The target is a carrier domain-containing protein from Candidatus Kaiserbacteria, possibly a single domain of the full protein.

Target sequence: MKKTIQQKVLDIIRDLSRSEKKLDDHTLLSVKYLDEGIIDSFTLVEMIATLEQRFGIKFSAGELTSQTFRTLAGVITIVEKNLAEQKK

Starting nanobody, numbered sequentially rather than by an antibody scheme: EVQLVESGGGVVQPGGSLRLSCAASGSSFTIRRSAWYRQAPGKQRELVALIFSRGEKVSADSVKGRFTISRVNAKDTVYLQMNSLRPEDTALYYCYMYVRLRGRNIEYWGQGTLVTVSS

Backbone model:
Amino acid sequence: MKKTIQQKVLDIIRDLSRSEKKLDDHTLLSVKYLDEGIIDSFTLVEMIATLEQRFGIKFSAGELTSQTFRTLAGVITIVEKNLAEQKK
Amino acid sequence: EVQLVESGGGVVQPGGSLRLSCAASGSSFTIRRSAWYRQAPGKQRELVALIFSRGEKVSADSVKGRFTISRVNAKDTVYLQMNSLRPEDTALYYCYMYVRLRGRNIEYWGQGTLVTVSS
């Protein structure tokens, strides 16, 4: 069974999460994961490296500092954009 | 309580190879993920490689194709195979493990093992 981009991202985050809270997918996608303590600044490095390797992409500095990058829904959008640009 | 013991560091010529190992000891723990980090003088500690409990591996761009993380679950031991070493790989290498112990998630660090690549 093949997983969607969204499910792959959520699996990665649940593996990295420092939070003991169990959040549903909708909530996890929409919250600001750093503000909620799901990913701390140390673990963010692991998250970025994992996403880049899993999807074969490289986030730009502008993407990493963007408001969009502050939620997982936004991260998924940036991943999708990067993958679409590679196919051109 | 979990203790991490790194070994395998040393002095090597450019182009050479080293294998680092990190053995975890303690009772009643489960490793969720393991990693190697490194810190060169005057620089911040940086991720080198990571392995998840499911077996997925991640390497930093600077070491891709040269370094490989692996583990042996029966021994609670994680390895870093370092090939084609360069002077810029010189650093103190730290083992990191994120574990489940007595119902809590706890991180552990080793004391570090020094790798020197000298021409």

All structures and binding effects here are computed, and it would take experiments to confirm them.

The first step, L50V/R100K, is predicted to be very harmful. In the parent sequence, the binder's L50 in CDR2 rests against the target's E46, and R100 in CDR3 forms a salt bridge with the target's E20. Valine shortens the first side chain, while lysine keeps the charge of the second but offers fewer hydrogen bonds. The variant cannot be placed reliably on the target, so the damage cannot be traced to either edit. Both are dropped.

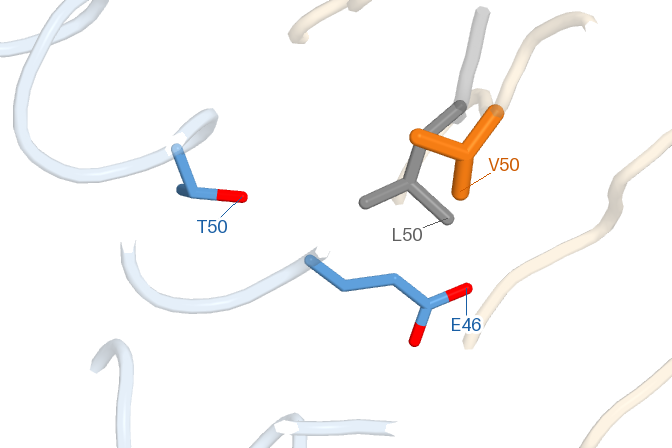
L50V beside the target's E46 and T50, with the old side chain in gray, the new one in orange and target residues in blue. Throughout, dashed lines are the polar contacts of just the one model drawn; the description keeps to bonds found in a majority of the models.

Next, E56D/Y98F comes out ahead in the prediction. The binder's E56 in CDR2 only grazes the target's R54, whereas the shorter aspartate settles against it and forms a salt bridge. In CDR3, removing the hydroxyl from Y98 leaves a ring that touches the target's S17 as well as R18. The binder's N105 gains a hydrogen bond to the R18 backbone, and its D61 no longer sits near the like-charged target residue E52, though the R100 salt bridge is lost. Either edit could contribute, and both enter the parent sequence.

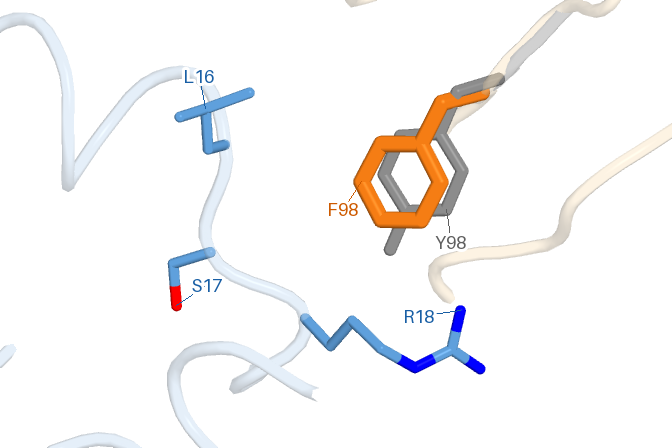
Y98F with the target's L16, S17 and R18.

F52R brings a large predicted loss. The binder's F52 in CDR2 lies against the target's D15, L16 and T50. Arginine might seem a natural partner for D15, but the variant has no dependable modelled position. The likely explanation is that this spot needs a flat, nonpolar ring against L16 and T50 more than another charge. F52 stays.

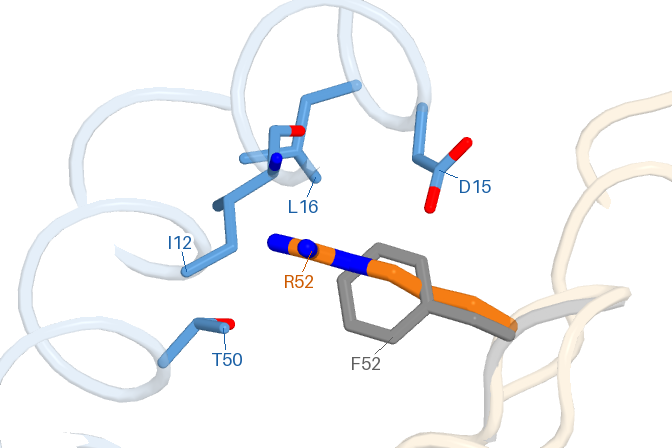
F52R laid onto the earlier design's pose, with the target's I12, D15, L16 and T50.

R32G/F98R is predicted to bind much more weakly. The binder's R32 in CDR1 hydrogen bonds to the backbone of the target's R14, D15 and S17, where a helix gives way to a loop. Glycine has no side chain to do this, and arginine at 98 would put a positive charge beside the target's R18. Either could be costly, but the modelled complex is too uncertain to say, and neither is kept.

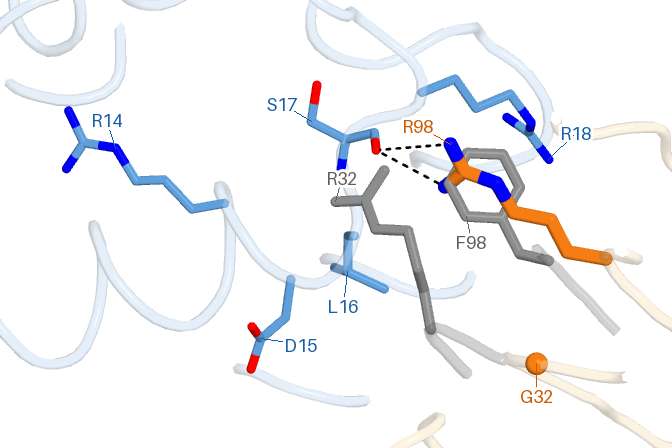
F98R and R32G with the target's R14, D15, L16, S17 and R18.

With R54S/D56E, the design falls behind in the prediction. The binder's R54 in CDR2 forms a salt bridge with the target's D15, and serine makes no lasting contact in its place. Glutamate at 56 still pairs with the target's own R54 but loses aspartate's close fit. The binder's R100 regains its bridge to E20, while R32 and N105 lose hydrogen bonds to the backbone of the target's S17 and R18, respectively. The parent sequence is unchanged.

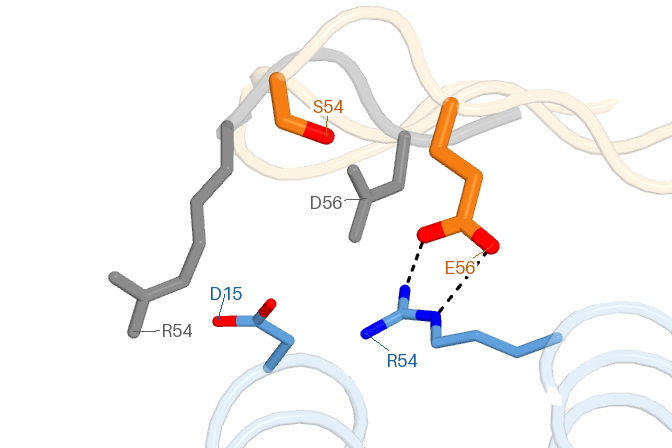
D56E and R54S with the target's D15 and R54.

R32I/F98L is predicted to diminish binding sharply, and no trustworthy complex emerges. Isoleucine cannot reproduce the side-chain hydrogen bonds from the binder's R32 to the target backbone. Leucine keeps position 98 nonpolar but lacks the flat face that phenylalanine presents to the target's S17 and R18. With both changed at once, their separate costs are unknown. The pair is discarded.

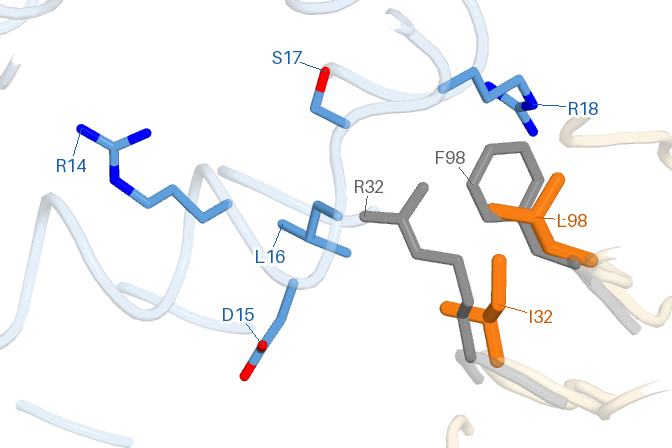
F98L and R32I with the target's R14, D15, L16, S17 and R18.

The step to R32K/R54G gives a predicted loss. Lysine preserves the positive charge at binder position 32, yet only brushes the target's R14, D15 and S17. This suggests that the hydrogen bonds depend on arginine's broad guanidinium group, which can reach several backbone oxygens at once. Glycine at 54 also gives up the salt bridge to the target's D15, so lysine cannot take all the blame. Both arginines remain.

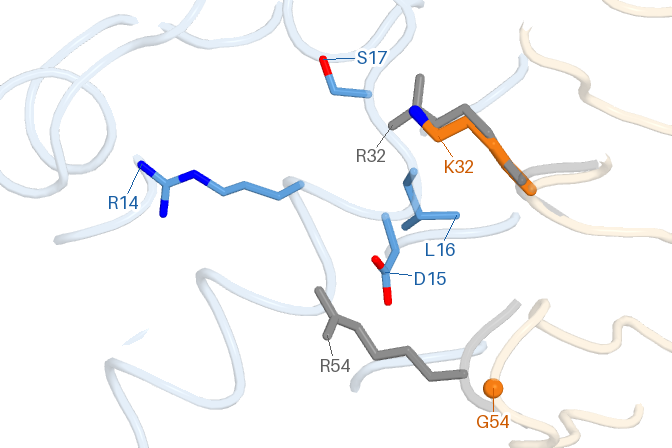
R32K and R54G with the target's R14, D15, L16 and S17.

S53A/K57T, both in CDR2, is predicted to be helpful. Neither serine nor alanine at binder position 53 keeps in contact with the target. Position 57 hydrogen bonds to the target's Q53 through its own backbone, and threonine does so just as lysine did. The contacts therefore do not explain the gain, although threonine's preference for extended strands might steady this stretch of the binder. Both edits are carried forward.

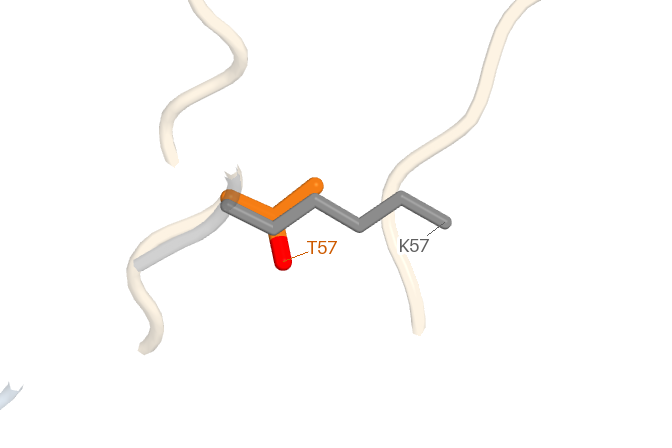
K57T, with no target residue near enough to be drawn.

L50R comes out far behind in the prediction. The binder's L50 touches the target's E46, so a new salt bridge looks possible on paper, but the variant finds no convincing placement. E46 already pairs with the binder's R33 and hydrogen bonds to its Y37. A long, charged side chain may simply crowd that arrangement, and leucine is retained.

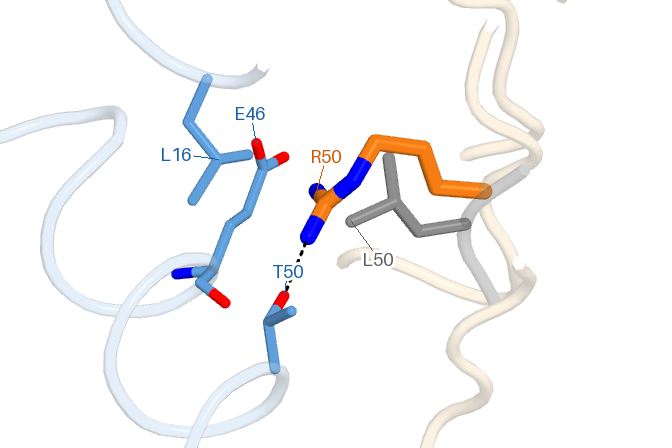
L50R with the target's L16, E46 and T50.

L50V/S59N is predicted to bind more weakly. Valine at binder position 50 still touches the target's E46, and asparagine at 59 keeps the backbone hydrogen bond to the target's Q53. The binder's R33 even loses its unfavorable proximity to the target's R18, so the contacts offer no clear reason for the decline. Valine may fill the space less well than leucine, but it is never tested alone. Neither edit is adopted.

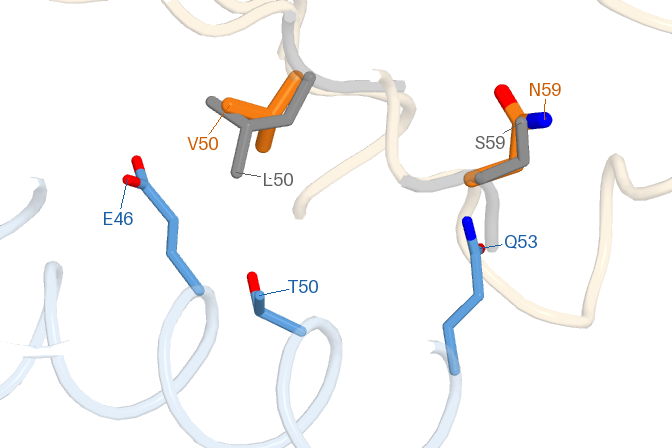
L50V and S59N with the target's E46, T50 and Q53.

In CDR3, Y96I/N105D is predicted to be harmful. The binder's Y96 leans on the target's F42, a contact that isoleucine loses, although F98 now touches F42. N105 hydrogen bonds to the backbone of the target's R18 and, through its own backbone, to E20. Aspartate merely rests against R18, plausibly because it lacks asparagine's donor group and brings a negative charge near E20. R33 again loses its proximity to R18, but the parent sequence stands.

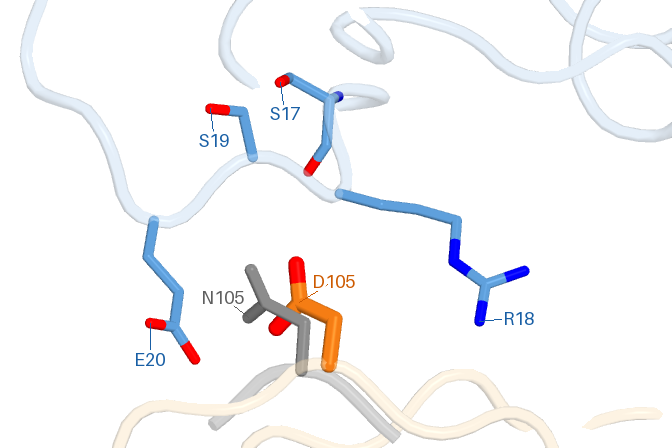
N105D with the target's S17, R18, S19 and E20.

R33I causes a steep predicted loss. The binder's R33 in CDR1 lies along the target's L16, hydrogen bonds to its backbone and forms a salt bridge with E46. Isoleucine would remove the charge clash with the target's R18, but could supply neither polar interaction, and the variant cannot be positioned with any certainty. Those bonds appear to be worth far more than the repulsion costs, so R33 stays.

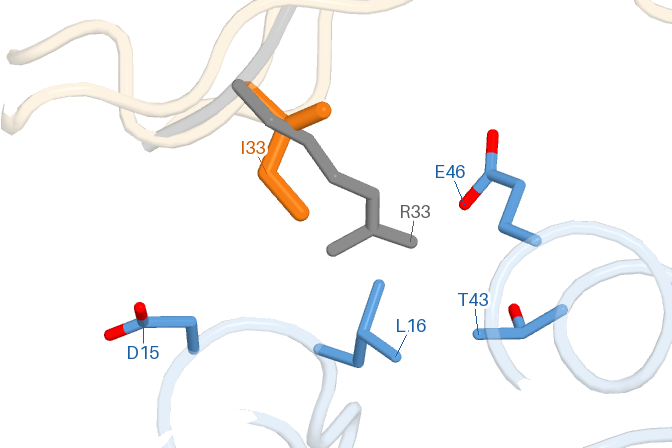
R33I laid onto the earlier design's pose, with the target's D15, L16, T43 and E46.

R54Y is predicted to diminish binding greatly. Tyrosine at this binder position loses the salt bridge to the target's D15 and finds no stable substitute. The binder's R32 also loses its hydrogen bond to the D15 backbone, and N105 its bond to the R18 backbone. New polar contacts from Y96 to the target's R18, and from R100 and N105 to E20, do not compensate. Serine, glycine and tyrosine all forfeit the bridge, which points to a need for positive charge here. The edit is dropped.

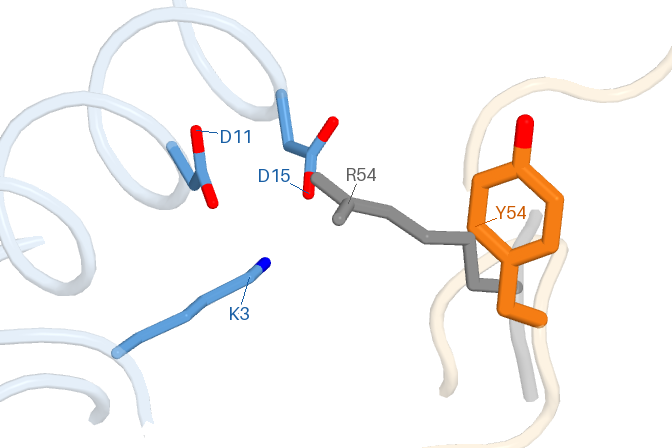
R54Y with the target's K3, D11 and D15.

E107D yields a predicted gain. This CDR3 residue forms a salt bridge with the target's R18 both before and after the edit, so no new contact accounts for the result. Aspartate is one methylene shorter and may hold the same charge pair with less flexibility or better geometry. D107 joins the parent sequence.

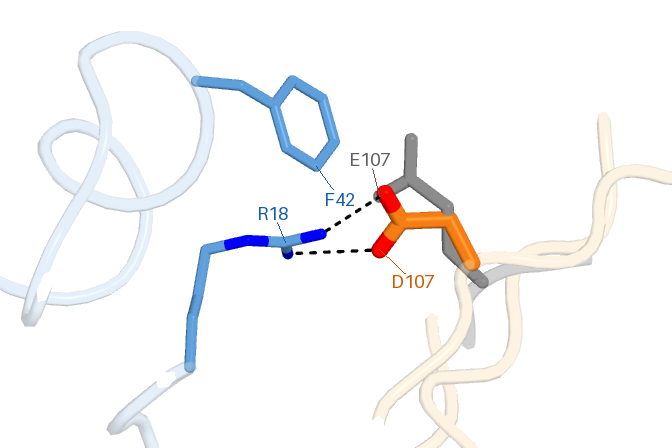
E107D with the target's R18 and F42.

R32S/F98S is predicted to be very harmful. Serine at binder position 32 is polar but apparently too short to reach the backbone of the target's R14, D15 and S17, and it makes no lasting contact. Serine at 98 only skims the target's R18, where phenylalanine covered both S17 and R18. The binder loses its hold on this loop at both positions, and neither edit is kept.

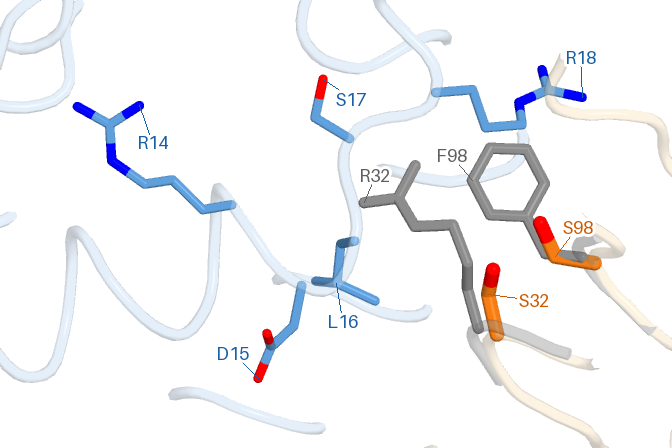
R32S and F98S with the target's R14, D15, L16, S17 and R18.

F98Y comes out behind in the prediction. The restored tyrosine still lies against the target's R18 but loses S17, and the binder's N105 loses its hydrogen bond to the R18 backbone. The hydroxyl seems to disturb the fit against this loop. Because this edit stands alone, it supports the idea that Y98F contributed to the earlier gain with E56D. F98 is retained.

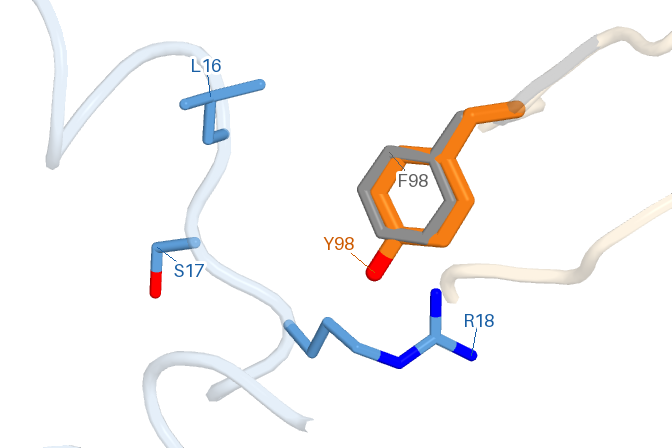
F98Y with the target's L16, S17 and R18.

The best design carries S53A/E56D/K57T/Y98F/E107D. It has a confidently modelled interface and is predicted to bind much more tightly than the starting nanobody.

Final sequence: EVQLVESGGGVVQPGGSLRLSCAASGSSFTIRRSAWYRQAPGKQRELVALIFARGDTVSADSVKGRFTISRVNAKDTVYLQMNSLRPEDTALYYCYMFVRLRGRNIDYWGQGTLVTVSS

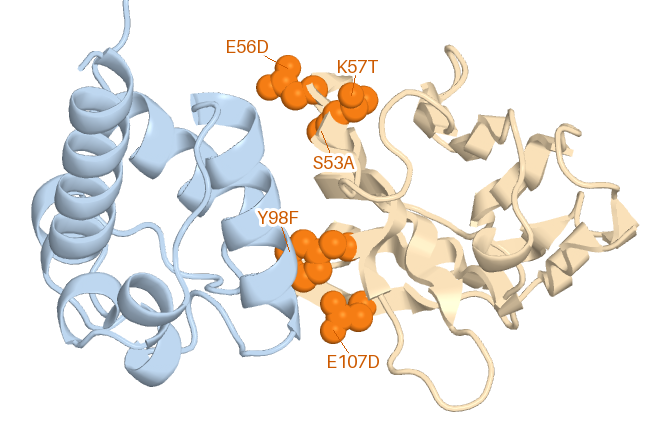
The final complex, with the target in pale blue, the binder in pale orange and side chains that differ from the start as orange spheres.

The predictions favor a binder that grips the target from R14 to E20 while covering the helical face from F42 to R54. They favor arginine at binder position 33 to link the target's L16 and E46, and at 54 to pair with D15. Arginine also looks best at 32 for bonding to the target backbone, though it was only replaced alongside other edits. Short acidic side chains suit the target's arginines, with D107 facing R18 and, on less direct evidence, D56 facing R54. N105 adds hydrogen bonds to the target's loop.

For close packing, the predictions favor phenylalanine at binder position 52 against the target's L16 and T50, phenylalanine at 98 against S17 and R18, and leucine at 50 beside E46. The binder's Y96 and the untested framework residues Y37 and W109 surround the target's F42. The backbone at binder positions 57 and 59 holds the target's Q53, and alanine at 53 with threonine at 57 is favored as a pair.

The predictions argue against removing the binder's arginines at 32, 33 or 54, shrinking its aromatic contacts, adding a hydroxyl at 98, or placing arginine at 50 or 52 just because an acidic target residue is nearby. They favor small refinements that preserve the existing charge pairs and backbone hydrogen bonds.